Side-chain swaps in a minibinder against a Pseudoalteromonas PepSY domain-containing protein

The site on this PepSY domain-containing protein from Pseudoalteromonas poses a mixed chemical problem. Across a helix and neighbouring strands, greasy leucine, isoleucine and valine side chains lie among positively charged lysines and an arginine. A binder has to cover this surface while making up for any water it strips from charged groups and exposed backbone.

The target sequence, which may be one domain of the protein: MRLSVCLFLLGLFLTSNSALSAEKPTEQTITKKQAVELALASYAGRTLKITEQGDNFIVRILQSNGRIVDLKVNKMTGEVKKD

The starting design, a 76-residue minibinder: KSPAERRTMRRVLQAIVDAFKDEDVESAEEVNEVNADAVPRAMYMAIRAAIKEALRTGSKEGREAVIRLVDGFLAQ

Structure prediction before any mutation:
């Protein structure tokens, strides 16, 4: 009689599904939109240009006084500094 | 329109042209979207449509059409 074999195979089939719960990698770079938001938090104005330069976005902002500033926004950390 | 608002509008329009001349269409699209309130609505919509067509085709003719459109607005 082969009833024991069927129960054994059924038990094995049910245990394999839990091992595939994967965590997504959390490392990611910021987007152009996020870079604009971070730059505007440091310097108020209107965004005139967003470019990529190596590990940074370069965001050009027109200030209300008519001055133009370029800001580096790090793609990995979001750190903003004047270029 | 006030003189300051006109100057801002012209700087936004020039920034879009410059981005297309640099073949940075994604940057031009973002500049147009984040500055939508700096230009008349009809002008914004015309530019947006032209940018979308340039992106759809990926063609030099599409990019040149955007530049001609915006330069036309700047000449007014």
């Amino acid at each position: 009689m082969r009833l024991s074999v069927c129960l054994f195979l059924l038990g094995l089939f049910l245990t394999s599904n839990s091992a595939l719960s994967a965590e997504k990698p959390t490392e990611q770079t910021i987007t152009k939109k996020q870079a604009v938001e971070l730059a505007l938090a440091s310097y108020a104005g209107r965004t005139l240009k967003i470019t990529e330069q190596g590990d940074n976005f370069i965001v050009r902002i027109l200030q209300s006084n008519g001055r133009i500033v370029d800001l580096k926004v790090n793609k990995m950390t979001g750190e903003v500094k004047k270029d | 329109k006030s003189p300051a608002e006109r100057r801002t509008m012209r700087r936004v329009l020039q920034a879009i042209v410059d981005a297309f001349k640099d073949e940075d269409v994604e940057s031009a699209e973002e500049v147009n979207e984040v500055n939508a309130d700096a230009v008349p609505r009809a002008m914004y919509m015309a530019i947006r449509a032209a940018i979308k067509e340039a992106l759809r085709t990926g063609s030099k003719e599409g990019r040149e059409a955007v530049i001609r459109l915006v330069d036309g607005f700047l000449a007014q």

All structures and effects on binding described here are computed predictions, not measurements. Each design makes one swap in the baseline, meaning the best design so far, and is compared with it.

The first design, A15K, replaces an alanine in the binder's first helix that rests against target L48. After this swap, the binder is predicted to hold the target far more loosely than the baseline does. No reliable bound arrangement emerges, so the lysine's contacts are unknown. A long, charged side chain probably fits poorly where a methyl group meets a leucine.

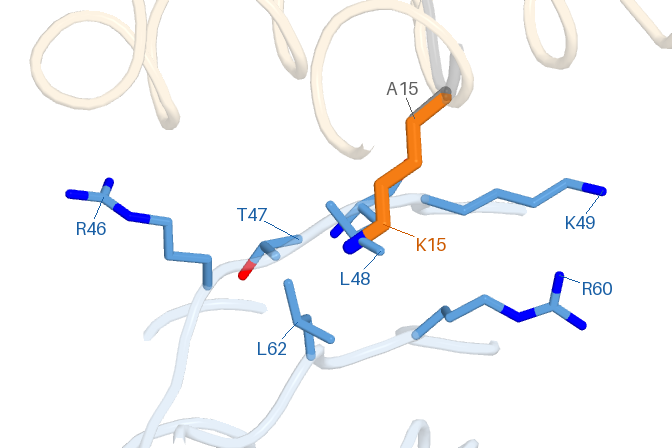
A15K laid onto the earlier design's pose, with the old side chain in gray, the new one in orange and target residues, including L48, K49 and L62, in blue. Here and below, any dashes link polar atoms that lie close in one sampled model; only those that persist from model to model count as bonds in the text.

A15L puts a larger nonpolar group at the same contact with target L48. For this variant, the predicted strength of binding shrinks sharply, and the binder cannot be placed with confidence. Since lysine and leucine both fare badly, lack of room is a likelier cause than charge alone. A15 stays.

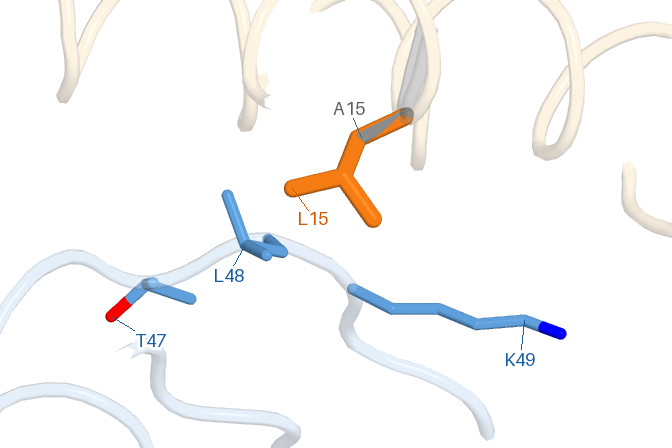
A15L overlaid on the earlier pose, with target T47, L48 and K49.

D37A removes a carboxylate from a binder loop, where it forms a salt bridge with target R46. Upon this swap, the complex is expected to form less readily. The modelled placement is uncertain, but alanine cannot pair with arginine, and the missing charge pair plausibly explains the loss.

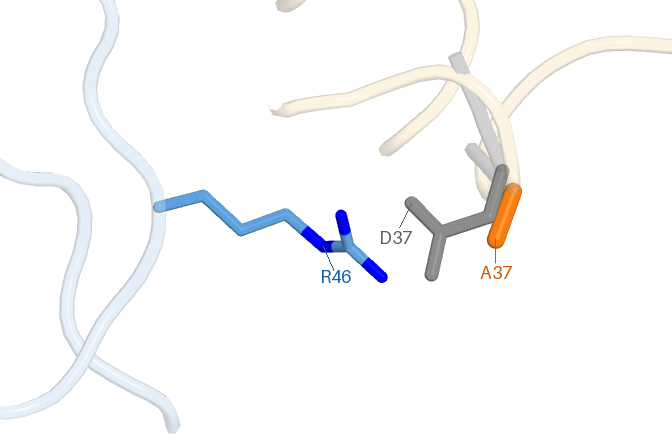
D37A beside target R46.

E30R reverses the charge of a residue in the binder's second helix that lies against target I50. The swap leaves a much weaker predicted binder, with no dependable position on the target. Target K32 and K33 are nearby and may repel the incoming arginine.

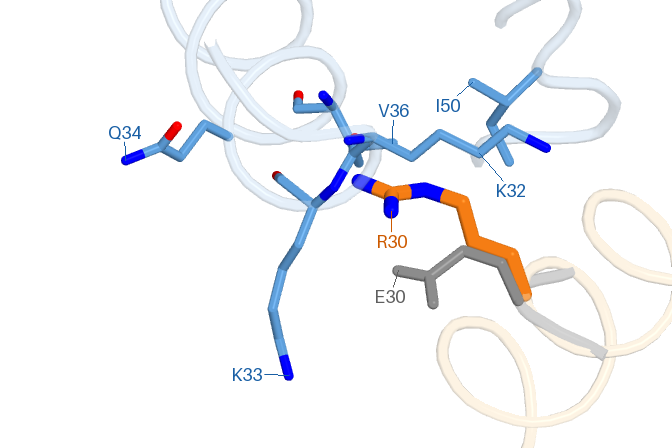
E30R overlaid on the earlier pose, with target K32, K33, V36 and I50.

D24L exchanges a binder loop aspartate, salt-bridged to target K32, for a nonpolar residue of similar shape. The computed result is far weaker binding. No trustworthy complex is obtained, which suggests that shape cannot stand in for the negative charge here.

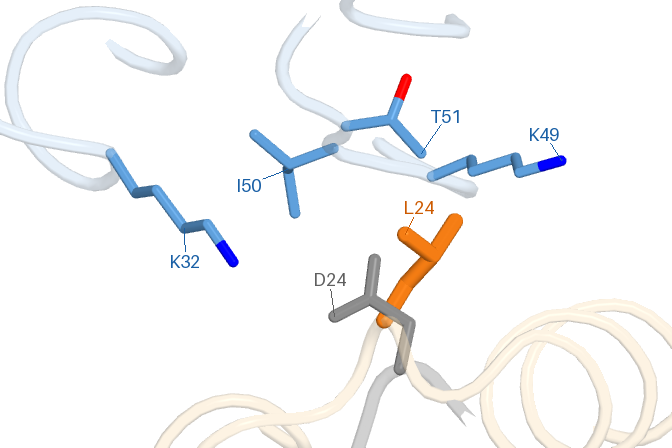
D24L overlaid on the earlier pose, with target K32, K49, I50 and T51.

K1P changes the binder's first residue, which makes no lasting contact with the target. The prediction: a better binder. Proline makes no lasting contact either, and binder A38 loses its touch on target R46, so the contacts do not explain the gain. K1P is carried forward into the baseline.

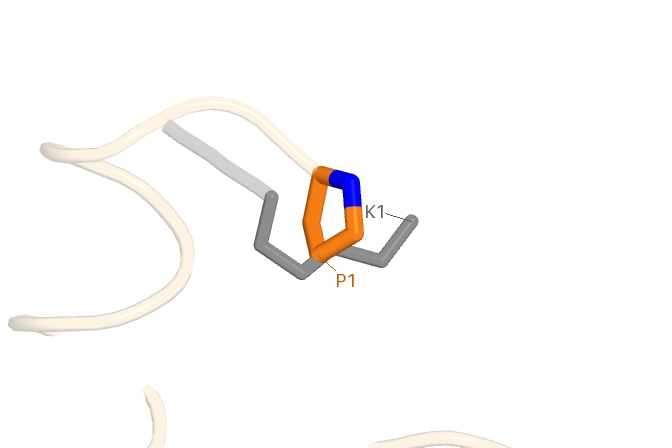
K1P, with no target residue near enough to be drawn.

V31M lengthens a side chain in the binder's second helix that sits against target L48. After this swap, the modelled binder holds the target far more tightly than the baseline does. Methionine lies along target T47, L48, K49 and I50, and its flexible, unbranched chain probably covers strand surface that valine cannot reach.

Other contacts shift too. Binder R11 now meets target L48, binder V12 meets target R46, and binder S27 trades its hydrogen bond to the backbone of target I50 for one to target K32. Some of the gain may come from this resettling. V31M joins K1P in the baseline.

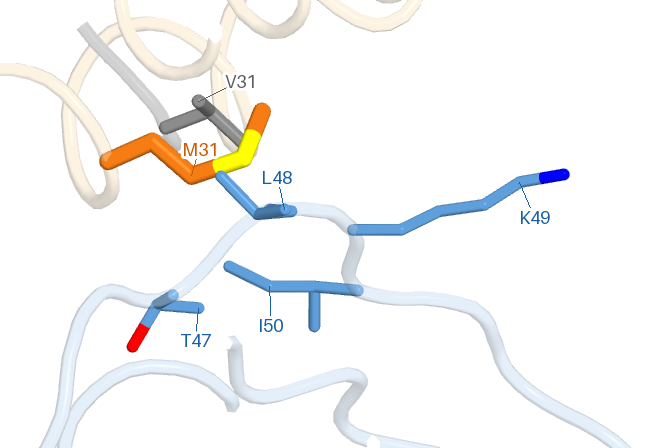
V31M with target T47, L48, K49 and I50.

T8K replaces a threonine in the binder's first helix that leans on target R46. For this variant, the computed strength of binding falls steeply. Its bound position is unresolved, and repulsion between the new lysine and that arginine is a reasonable guess at the cause.

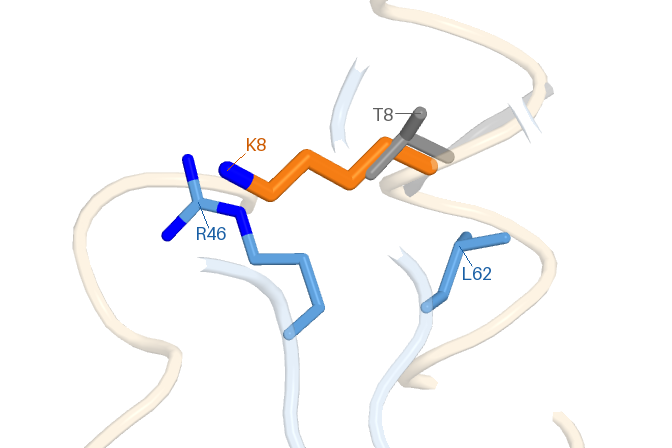
T8K overlaid on the earlier pose, with target R46 and L62.

M31Y puts an aromatic ring in place of the binder methionine that spans target T47 to I50. Upon this swap, the complex is predicted to form much less readily, and no convincing fit is found. Taken together, valine, methionine and tyrosine suggest that the position rewards reach and flexibility but cannot house a broad, rigid ring. M31 stays.

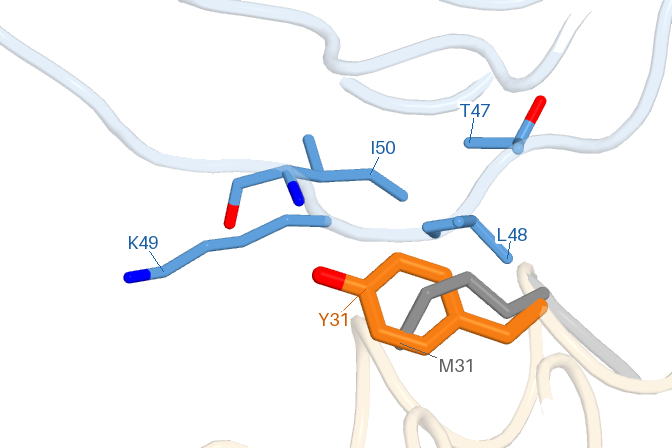
M31Y overlaid on the earlier pose, with target T47 to I50.

D24F offers target K32 an aromatic face in place of the binder's salt-bridging aspartate. This leaves a far weaker binder in the prediction, without a settled placement. A ring can interact favorably with a cation, but phenylalanine and leucine both fail here, pointing to the carboxylate as the feature that matters.

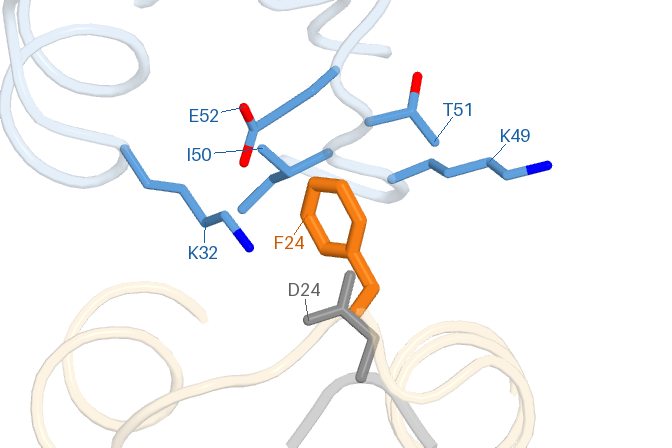
D24F overlaid on the earlier pose, with target K32 and K49 to E52.

N35L replaces an asparagine in the binder's second helix that touches target R46 and hydrogen-bonds to the backbone of target T47. Computed for this swap is much weaker binding, with no credible bound structure. Leucine has similar bulk but cannot make that hydrogen bond, and would probably cover a backbone group while leaving it unpartnered.

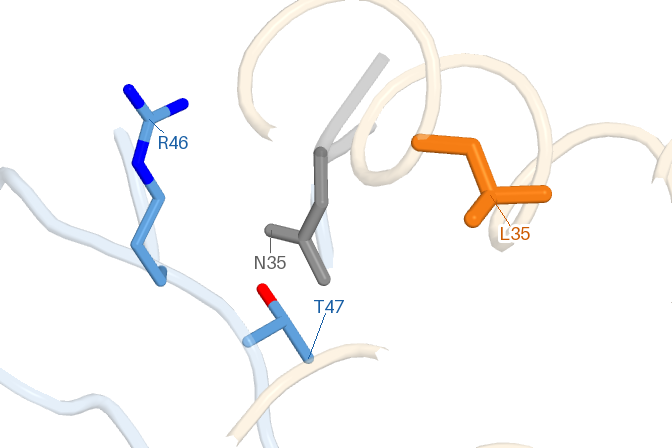
N35L overlaid on the earlier pose, with target R46 and T47.

E30I replaces the binder glutamate that, in the current baseline, lies against target K33, V36 and I50. The predicted outcome: a better binder. Isoleucine keeps those contacts and adds target K32. The position seems to be mainly a packing site, where hydrocarbon suits the valine, the isoleucine and the lysines' carbon stems, and where the positive charge of arginine is unwelcome. E30I enters the baseline alongside K1P and V31M.

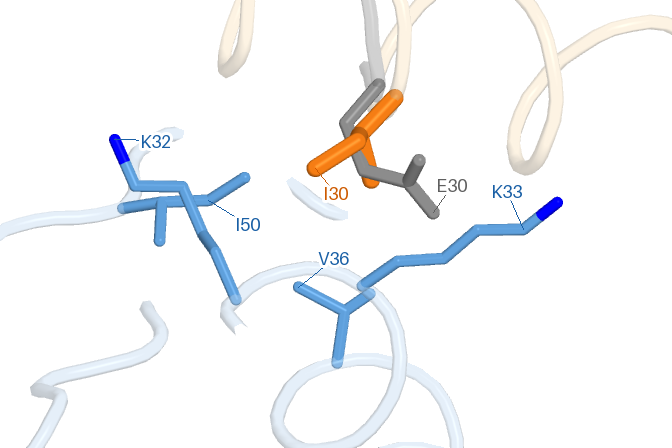
E30I with target K32, K33, V36 and I50.

V34N puts a polar amide where a valine in the binder's second helix nestles against target V36 and L40. After this swap, the binder is expected to hold the target more loosely than the baseline does. Asparagine makes hydrogen bonds to the backbone and side chain of target T47 in place of that packing. Binder V12 also loses target R46, and binder M31 loses target I50. The new bonds apparently do not repay the lost packing.

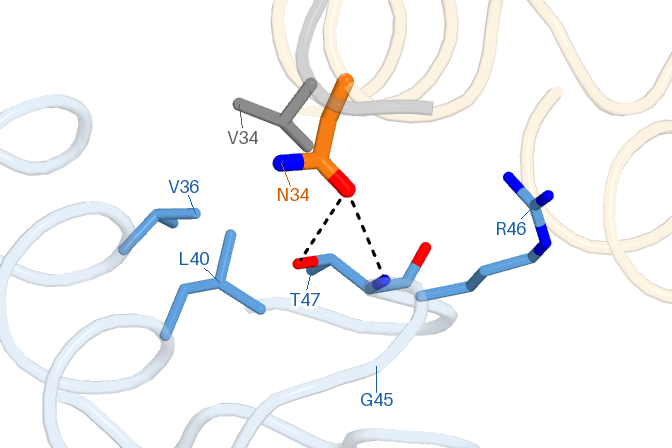
V34N with target V36, L40, R46 and T47.

N35D turns the binder amide that touches target R46 and bonds to the target T47 backbone into a carboxylate. For this variant, predicted binding strength drops greatly, and the binder's position is uncertain. An acid beside arginine looks attractive, but aspartate, like leucine, lacks asparagine's hydrogen-bond donor. Both results fit the idea that the target backbone needs that donor.

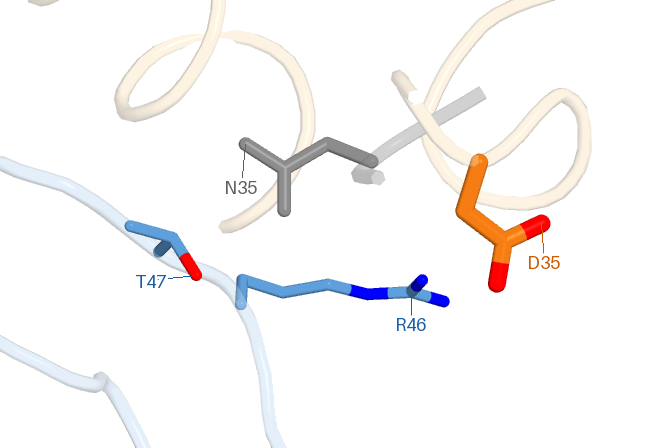
N35D overlaid on the earlier pose, with target R46 and T47.

R11M removes the charge from a residue in the binder's first helix that rests on target L48. Upon this swap, the modelled complex forms about as readily. Methionine touches target L48 and L62, and binder T8 also settles against L62. Arginine's carbon stem may already supply the packing that is useful here. The baseline keeps R11.

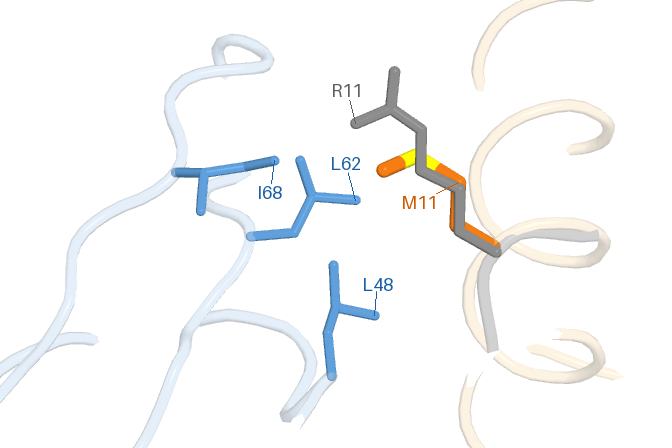
R11M with target L48, L62 and I68.

S27T adds a methyl group to a serine in the binder's second helix that hydrogen-bonds to target K32 and touches target I50. The swap leaves a much weaker predicted binder. Threonine keeps both interactions, so the contacts do not account for the loss. Its branch might crowd the interface or strain the helix, though that is conjecture.

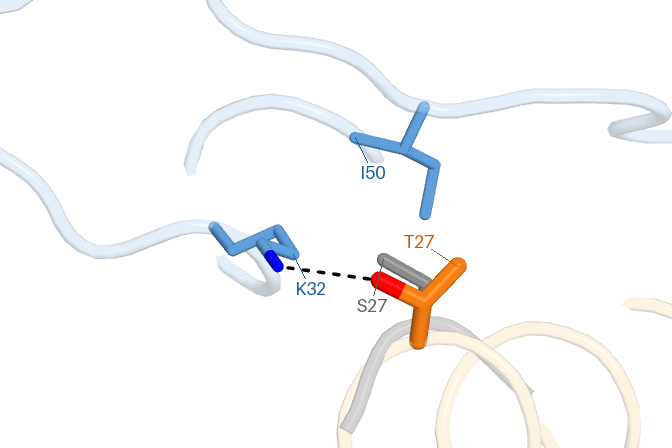
S27T with target K32 and I50.

R11F places an aromatic ring where the binder's arginine meets target L48. Computed binding is essentially unaltered. Like methionine, phenylalanine reaches target L48 and L62 without evident benefit, so the position appears to accept several large side chains. R11 again stays.

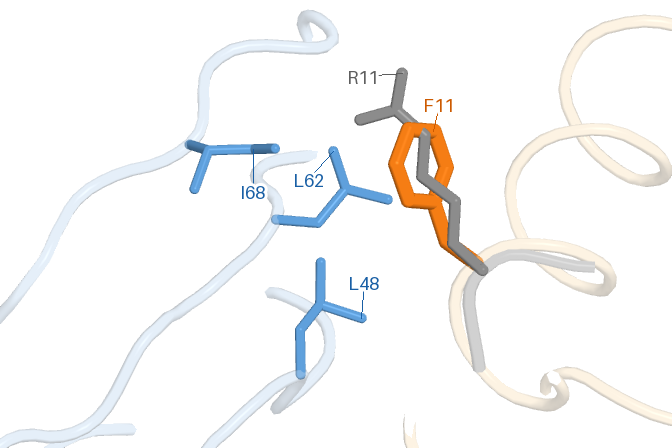
R11F with target L48, L62 and I68.

E26S shortens a glutamate in the binder's second helix that both lies against target K32 and forms a salt bridge with it. The prediction: a far worse binder, with no well-defined placement. Serine has neither the reach nor the charge. Together with the swaps at binder D24, this suggests that target K32 needs both acidic partners.

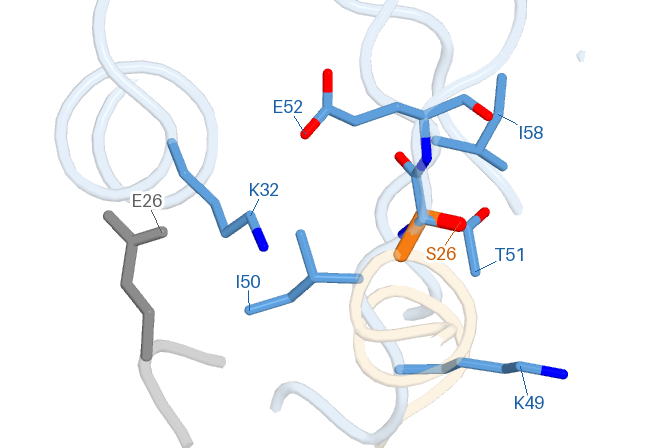
E26S overlaid on the earlier pose, with target residues including K32, K49 and I50.

T8Q lengthens a binder threonine that, in the current baseline, only grazes target R46 and L62. After this swap, the binder is predicted to hold the target about as tightly as the baseline does. Glutamine lies against target R46 and hydrogen-bonds to it, while binder R11 gains contact with target L62. Tolerance of a long neutral side chain supports charge as the likely trouble with T8K, although the baselines differ. The swap is not kept.

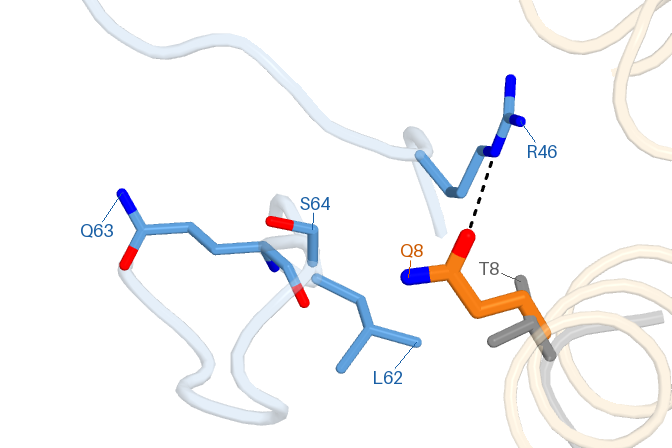
T8Q with target R46, L62, Q63 and S64.

The best design of the series carries K1P, V31M and E30I. It is predicted to bind far better than the start, and its interface is modelled with confidence.

Its sequence: PSPAERRTMRRVLQAIVDAFKDEDVESAEIMNEVNADAVPRAMYMAIRAAIKEALRTGSKEGREAVIRLVDGFLAQ

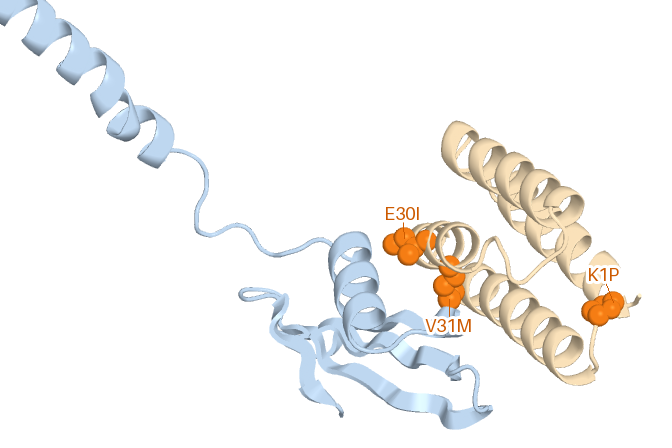
The whole final complex, with the target in pale blue, the binder in pale orange and the side chains that differ from the start as orange spheres.

The predictions favor a binder whose second helix presents a nonpolar centre: isoleucine at 30 against target V36 and I50, flexible methionine at 31 along the strand around target L48, and valine at 34 against target V36 and L40. Around it they favor specific polar partners: acids at binder 24 and 26 for target K32, serine at 27 for the same lysine, aspartate at 37 for target R46, and asparagine at 35 for the backbone of target T47.

On the binder's first helix, the predictions favor a small residue at 15, while 11 accepts arginine, methionine or phenylalanine and 8 accepts threonine or glutamine. Proline at 1 helps for no evident reason. The swaps to avoid in the binder are those that add positive charge at 8 or 30, add bulk at 15 or 27, put a ring at 31, make 34 polar, or remove the interface acids or the amide at 35.